Mutating a minibinder against ribosomal protein bS20

The surface covered by this binder ran from the target's N-terminal tail along a helix bearing alanines, a methionine and several arginines, and across to a loop further down the chain. The target was small ribosomal subunit protein bS20 from Candidatus Peregrinibacteria, and the binder was a 90-residue miniprotein that faced it with its first two helices.

Target sequence: MPITSSATKAMRQAAVRRVRRQPVKTTMKTMIRKITLAAKEGKAAEVQKLLPLAYKAIDMAAKKNLIHWKNAARKKAGVAKLAVVKK

Starting binder: SIEDFVEYLIELVEEEVEVLEYMVFAGRPPKKVRKQIEMVRILIVGLGQYLRRVRRMFGSSKRLERIIRRLRRARRRWLRAKRRFERLQQ

Structure prediction before any mutation:
């Protein structure tokens, strides 16, 4: 294995971090998908139920440095619009 | 395959660069930012040395050259983030 020992250690650390970050990313993507689908299907009660969960997942991803804070704000604004009254 | 492995390694490097960029932009504690800068430096240097050996031993391919270009881009992103952080500390 021609990789240096310091680089090997850093690569192992990066691999562990990637594994730990993945559930946070997945949760955010899932909550955004669920609330978006519920809104498209006209399920207003479900949208209201999912909104705080989507917010929490987006905020956690930003806290963990997985998305830019501007992207977090944009994503939160987007899901908030789904909960606004129809017509 | 060796190309699958080095592609996995460049993905690790790219993720740690992205985290560094977000840490600098978000104004995370300087001690944590400095640790991330050093870790990413070690990753970039190590993968660069390894990619040169792989290319020497097995020859070039379109996929390997793409990975090398990704590493050069990651290095530029790292340097840009590091310089931005240093300016904010002054």
């Amino acid at each position: 294995m021609p990789i240096t020992s310091s680089a090997t250690k850093a690569m192992r650390q990066a691999a562990v971090r990637r594994v730990r970050r993945q559930p946070v990313k997945t949760t955010m993507k899932t909550m955004i998908r669920k609330i978006t689908l519920a809104a498209k299907e006209g399920k207003a009660a479900e949208v209201q139920k999912l909104l705080p969960l989507a917010y929490k997942a987006i905020d956690m991803a930003a806290k963990k440095n997985l998305i830019h804070w501007k992207n977090a704000a944009r994503k939160k604004a987007g899901v908030a619009k789904l909960a606004v009254v129809k017509k | 395959s060796i190309e699958d492995f080095v592609e996995y390694l460049i993905e690790l490097v790219e993720e740690e660069v992205e985290v560094l960029e977000y840490m600098v932009f978000a104004g995370r504690p300087p001690k944590k930012v400095r640790k991330q800068i050093e870790m990413v430096r070690i990753l970039i240097v190590g993968l660069g040395q390894y990619l040169r050996r792989v290319r020497r031993m097995f020859g070039s391919s379109k996929r390997l050259e793409r990975i090398i270009r990704r590493l050069r881009r990651a290095r530029r992103r790292w340097l840009r983030a590091k310089r931005r952080f240093e300016r904010l500390q002054q």

All the structures and effects described here were predicted by a model, and none was checked in the laboratory. Each trial was built on, and compared with, the best design so far, called the parent.

1. R53W left predicted binding about the same. Arg53, on the binder's second helix, rested against target Pro2, and tryptophan did likewise. Either side chain can offer a proline ring some nonpolar surface, and the aromatic one found no extra partner. The starting design remained the parent.

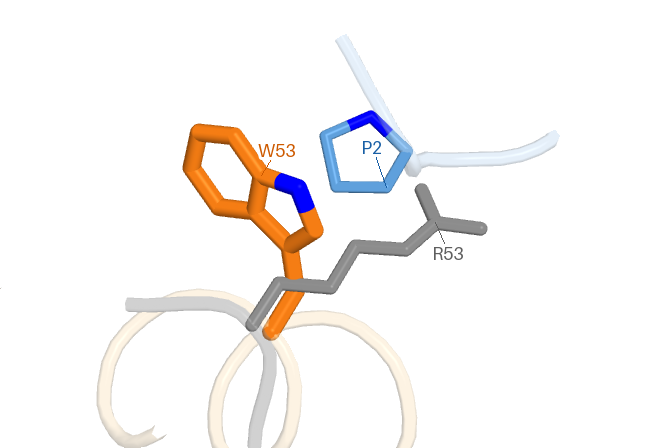
R53W beside target Pro2, with the old side chain in gray, the new one in orange and the target in blue. Dashes in these pictures mark polar contacts in a single prediction; a bond that most other predictions lack is treated as absent in the text.

2. M39F made no real difference to predicted binding and was not kept. Phenylalanine on the second helix covered the same target residues as methionine: Ala10, Gln13, Ala14 and Arg17. Binder Leu43 gained target Ala14, while binder Ile42 lost Ser6 and Ala7 and binder Arg53 lost Pro2, so gains and losses may have cancelled.

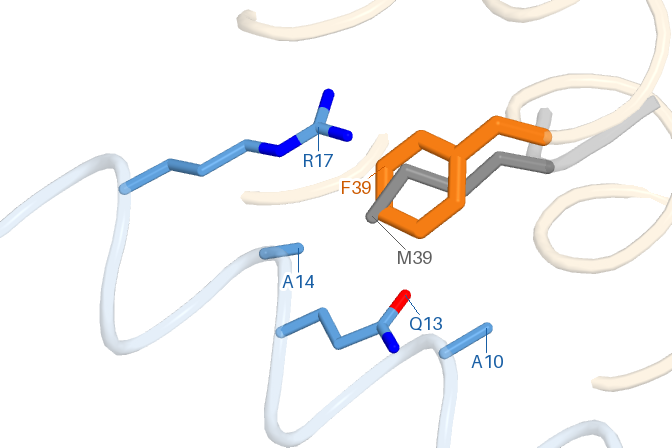
M39F with target Ala10, Gln13, Ala14 and Arg17.

3. With Y50I, predicted binding held level, and the parent stayed. Tyr50 on the second helix lay against Pro2 and Ile3 of the target's tail. Isoleucine kept Ile3 and traded Pro2 for Met11, apparently an even exchange of hydrophobic contacts. Elsewhere, binder Phe25 came away from target Trp69.

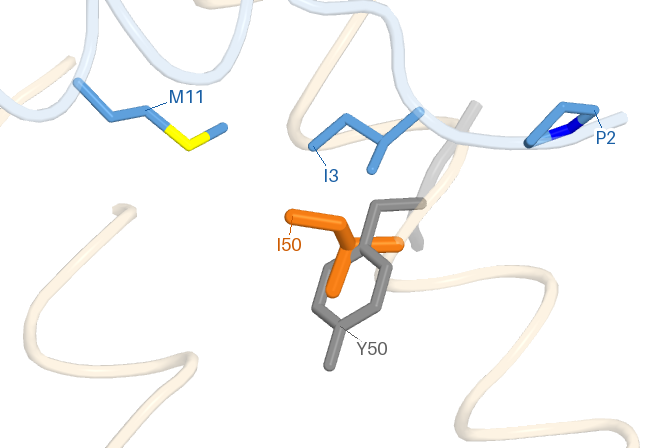
Y50I with target Pro2, Ile3 and Met11.

4. E16Q+I42L+R53I weakened predicted binding and was dropped. Glu16, on the binder's first helix, had touched target Ala14 and formed salt bridges with Arg17 and Arg21, whereas neutral glutamine only hydrogen-bonded to Arg17. Leu42 kept target Ser6 but not Ala7, and Ile53 met target Met1 instead of Pro2. Binder Glu15 and Met23 also lost target Arg21 and Asn65, respectively. Removing a charge opposite the arginines was a plausible cause, although the mutations were not separated.

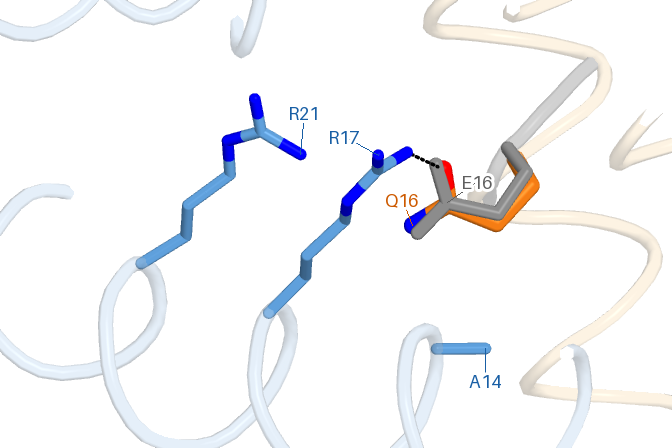
E16Q with target Ala14, Arg17 and Arg21.

5. Y8L gave essentially unchanged predicted binding. Tyr8 on the first helix only grazed target Ala15 and Arg18, and leucine only grazed Arg18, so there was probably little to lose. The parent kept its tyrosine.

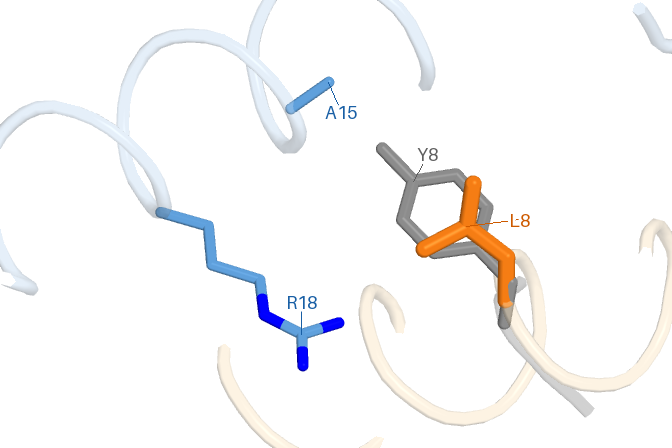
Y8L with target Ala15 and Arg18.

6. For E11D+L47R+R53E, predicted binding was much weaker, and the set was discarded. The variant could not be placed reliably on the target, leaving its contacts unknown. In the parent, Glu11 paired with target Arg18, Leu47 brushed target Met11 and Arg53 leaned on target Pro2. Shortening the acid, putting a charge near the methionine or reversing the charge at position 53 could each have contributed.

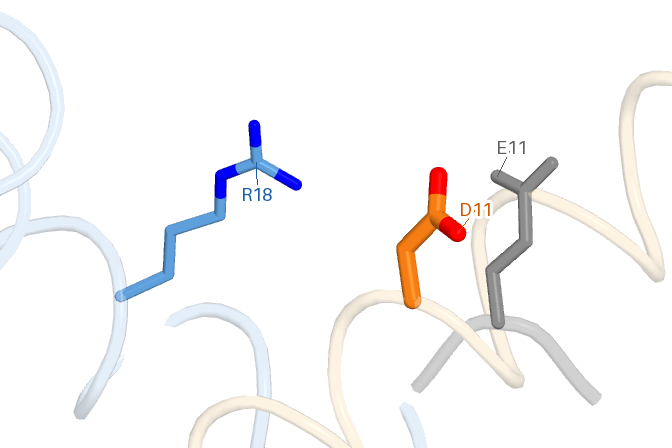
E11D with target Arg18.

7. V19E made predicted binding weaker and was not adopted. Val19 on the first helix had only skimmed target Arg21 and Asn65. Glutamate lay against Arg21 and formed a salt bridge, but binder Glu15 lost its own bridge to that arginine. Binder Met23 also left target Asn65, and binder Arg28 lost its hydrogen bond to the backbone of target Ala62. The new ion pair seemed to replace an existing one while disturbing contacts around the target's loop.

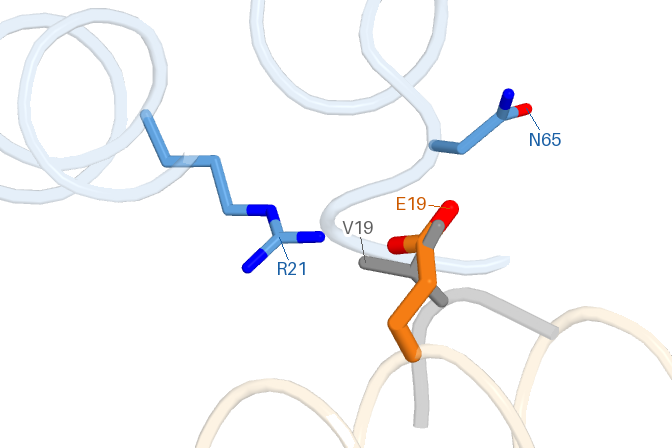
V19E with target Arg21 and Asn65.

8. After Y50S, predicted binding was comparable to that of the parent, which was retained. Serine hardly reached target Met1, Pro2 and Ile3, and binder Arg53 slipped off Pro2 as well. That the aromatic ring could go without a clear penalty suggested that this packing on the tail contributed little.

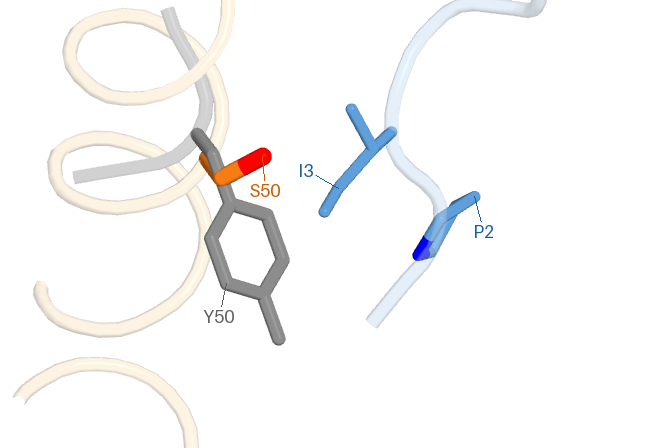
Y50S with target Pro2 and Ile3.

9. E15S led to weaker predicted binding, so the glutamate stayed. From the first helix, Glu15 had lain along target Arg18 and formed salt bridges with Arg18 and Arg21. Serine, short and uncharged, made only glancing contact with Arg21. Binder Phe5 picked up target Met1, while binder Met23 lost Asn65. The likeliest reading was that this basic patch favored a long, acidic side chain.

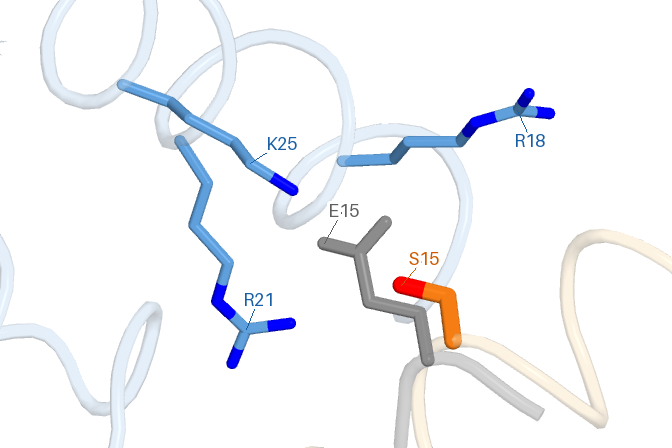
E15S with target Arg18, Arg21 and Lys25.

10. Y22M neither strengthened nor weakened predicted binding appreciably, and was not kept. Tyr22, late in the first helix, spread over the target loop at Asn65, Leu66, Ile67 and His68, and methionine held all but Leu66. Binder Leu47 gained target Met11, binder Met57 and Phe58 reached Met1, and binder Arg53 lost Pro2. The loop did not appear to need an aromatic partner here.

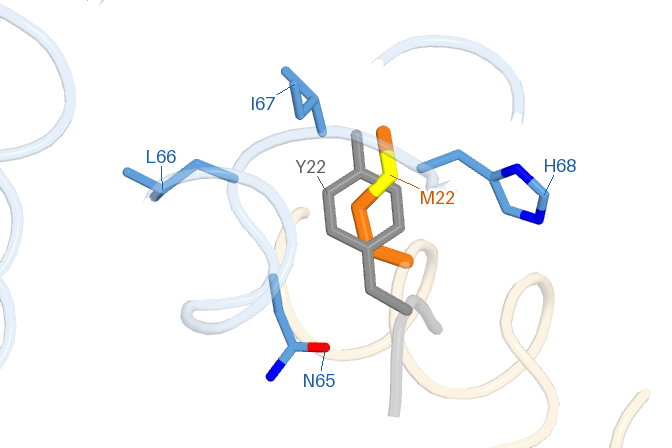
Y22M with target Asn65, Leu66, Ile67 and His68.

11. With Y22N+M39F+L43M, predicted binding was much stronger, and this variant became the parent. Where tyrosine had only packed, Asn22 hydrogen-bonded to the backbone of target Asn65 and His68 while still touching Asn65 and Ile67. A short amide suits exposed loop backbone because it can both donate and accept hydrogen bonds. Phe39 covered the same patch as methionine, and Met43 added target Ala14 to the Ala10 and Met11 contacts of leucine. Binder Glu15 gained a salt bridge to target Lys25, and binder Phe25 lost Trp69. Since M39F alone had been neutral, the gain probably came from the other mutations or from the combination.

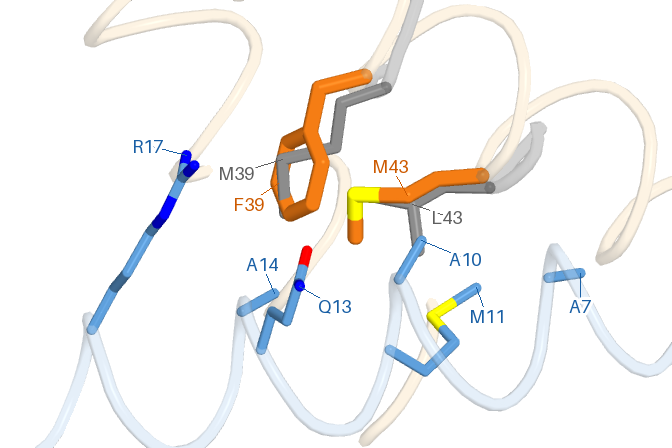
M39F and L43M with target Ala7, Ala10, Met11, Gln13, Ala14 and Arg17.

12. R53F left predicted binding close to that of the new parent and was not carried forward. Binder Arg53 by then only brushed target Met1 and Pro2, and phenylalanine made no lasting contact. Like the earlier tryptophan, it pointed to a tolerant position at the rim.

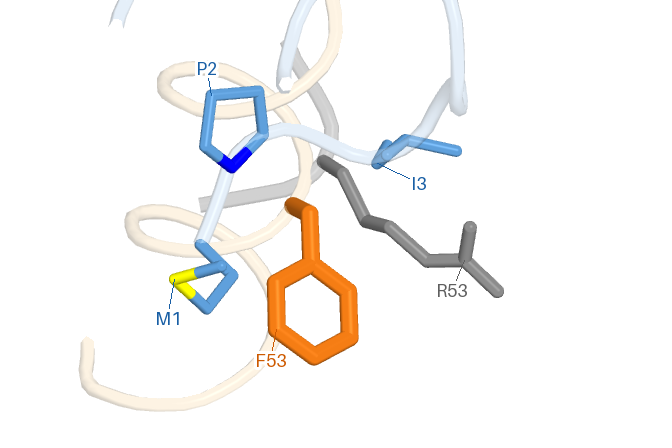
R53F with target Met1, Pro2 and Ile3.

13. V13I+N22E+F39G weakened predicted binding greatly and was discarded. Binder position 13 scarcely reached target Met11 with either side chain. Glu22 lost the asparagine's hydrogen bonds to the loop backbone and touched only target His68, while Gly39 left the patch from target Ala10 to Arg17 almost uncovered. Binder Leu12, Glu15 and Met23 also lost contacts, although binder Arg53 gained a hydrogen bond to the target's Pro2 backbone. The lost loop bonds, the lost packing and glycine's poor fit in helices were all plausible causes.

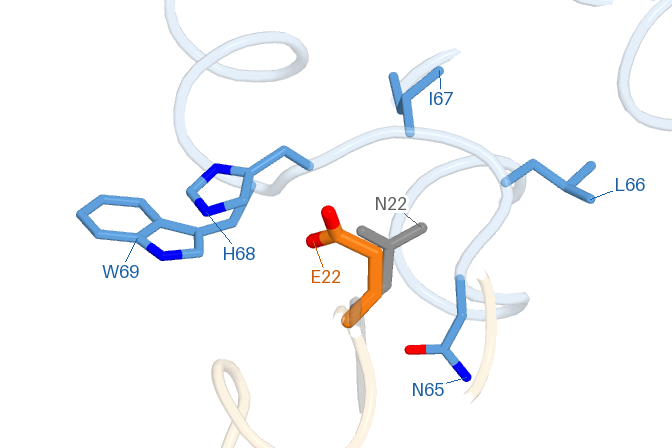
N22E with target Asn65, Leu66, Ile67, His68 and Trp69.

14. L12S had little effect on predicted binding, and the parent stood. Leu12 on the first helix had sat against target Ala14, Ala15 and Arg18, whereas serine hydrogen-bonded to Arg18. Binder Glu15 stopped packing against that arginine, but binder Tyr8 settled onto Ala15 and Arg18 and bonded to the latter through its own backbone, perhaps making up for the missing leucine.

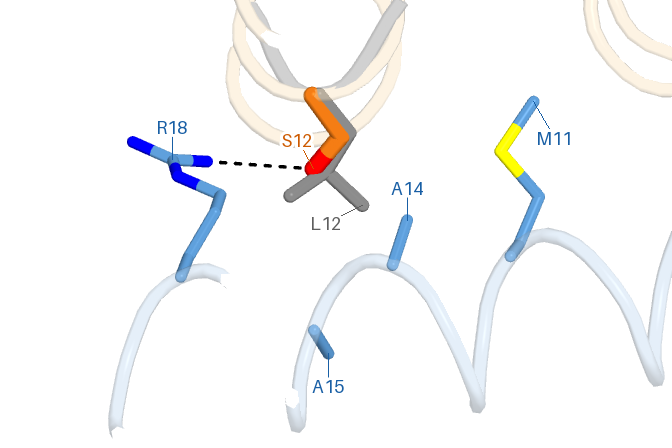
L12S with target Met11, Ala14, Ala15 and Arg18.

15. E11V produced about the same predicted binding and was not kept. Valine gave up the salt bridge from binder Glu11 to target Arg18, and binder Glu15 lost its bridges to target Arg21 and Lys25. Those ion pairs appeared dispensable, possibly because Glu15 still engaged Arg18.

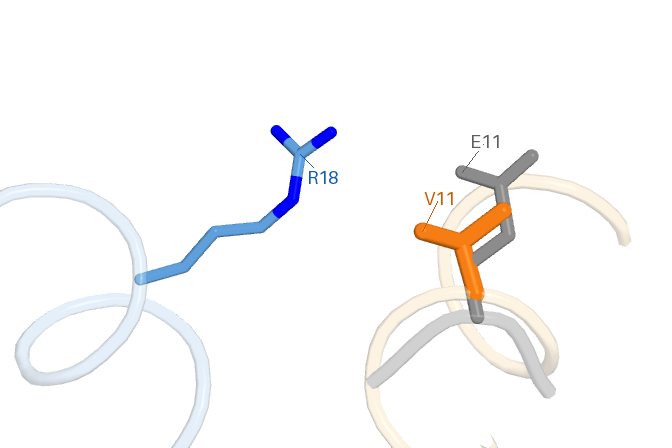
E11V with target Arg18.

16. For E16Q+V19A+M23Y, predicted binding came out far weaker, leaving the parent in place. Gln16 still touched target Ala14, but a hydrogen bond to Arg17 replaced the salt bridges to Arg17 and Arg21. Ala19 and Tyr23 both rested on target Asn65. Binder Asn22 shifted a hydrogen bond from the backbone of Asn65 to that of Ile67, binder Glu18 gained loop contacts, and binder Glu15 lost its Arg18 packing and Lys25 bridge. Both sets containing E16Q had fared poorly, which implicated the missing charge without isolating it.

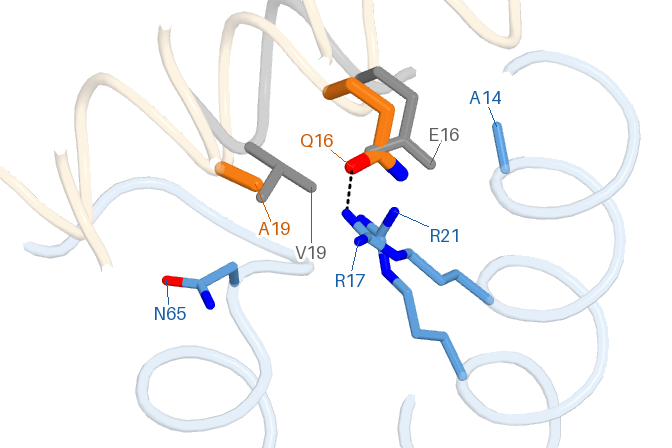
E16Q and V19A with target Ala14, Arg17, Arg21 and Asn65.

17. L12I+N22Y+M43L gave much weaker predicted binding and was dropped. Ile12 traded target Arg18 for Met11, Leu43 touched the same target residues as methionine had, and binder Ile42 lost Ser6. Tyr22 again spanned the target loop without bonding to its backbone. Because position 12 had tolerated serine and position 43 kept its partners, losing Asn22 was the leading suspect, though that change was not tested alone.

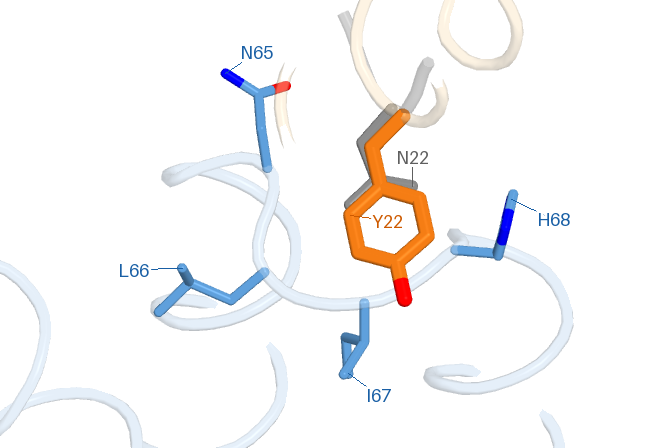
N22Y with target Asn65, Leu66, Ile67 and His68.

18. F25D strengthened predicted binding and was carried forward. Phe25, at the end of the binder's first helix, had simply leaned on target His68. Aspartate kept that contact, hydrogen-bonded to the histidine and bonded through its own backbone to target Trp69. Binder Phe5 gained target Met1, while binder Glu15 lost its bridges to Arg21 and Lys25. A small hydrogen-bond acceptor seemed to suit this end of the loop better than a hydrophobic ring.

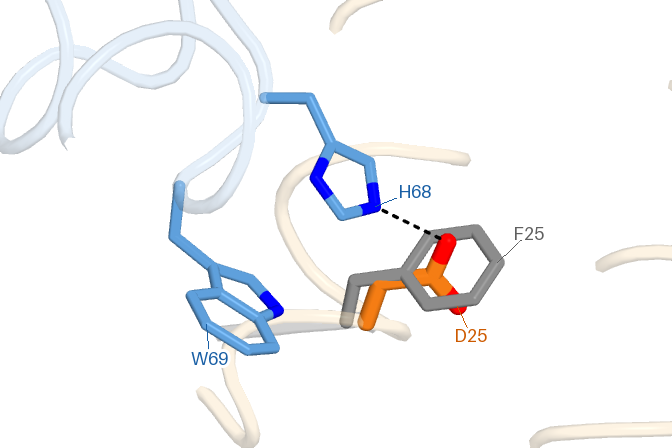
F25D with target His68 and Trp69.

The best design overall was the starting binder with Y22N+F25D+M39F+L43M. Its predicted binding was much stronger than at the start, and its interface was modelled with confidence.

Final binder: SIEDFVEYLIELVEEEVEVLENMVDAGRPPKKVRKQIEFVRIMIVGLGQYLRRVRRMFGSSKRLERIIRRLRRARRRWLRAKRRFERLQQ

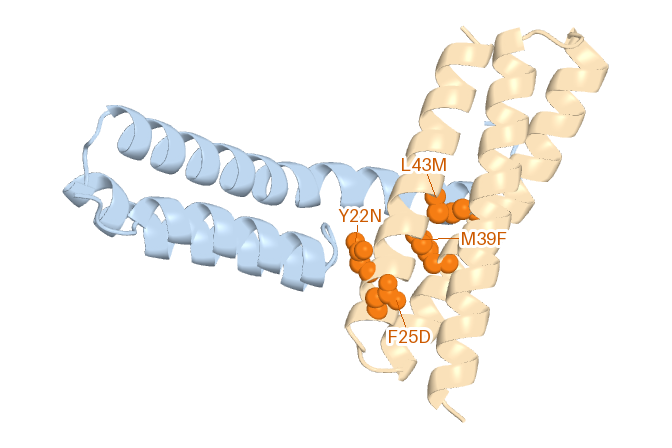
The final complex, with the target in pale blue, the binder in pale orange and the side chains changed by Y22N+F25D+M39F+L43M as orange spheres.

At the target's Asn65 to Trp69 stretch, the predictions favored short, polar side chains that made hydrogen bonds. Binder Asp25 was supported by a single mutation, and Asn22 by combined ones. Binder Met23 and Arg28 also held target Asn65, and every variant seen to lose the Met23 contact had weaker predicted binding, though cause was not established.

Opposite target Arg17, Arg18 and Arg21, the predictions favored glutamate at binder position 15 and probably at 16. Over target Ala10, Met11 and Ala14, they favored large hydrophobic side chains, with Phe39 and Met43 in the best design, although neither was shown to help alone. Binder positions 8, 11, 12, 50 and 53 tolerated the single substitutions tried.

The clearest changes to avoid were serine at binder position 15 and an extra glutamate at 19. Combined mutations also argued, less directly, against glutamine at 16, glutamate or tyrosine in place of Asn22, glycine at 39, and the E11D+L47R+R53E set.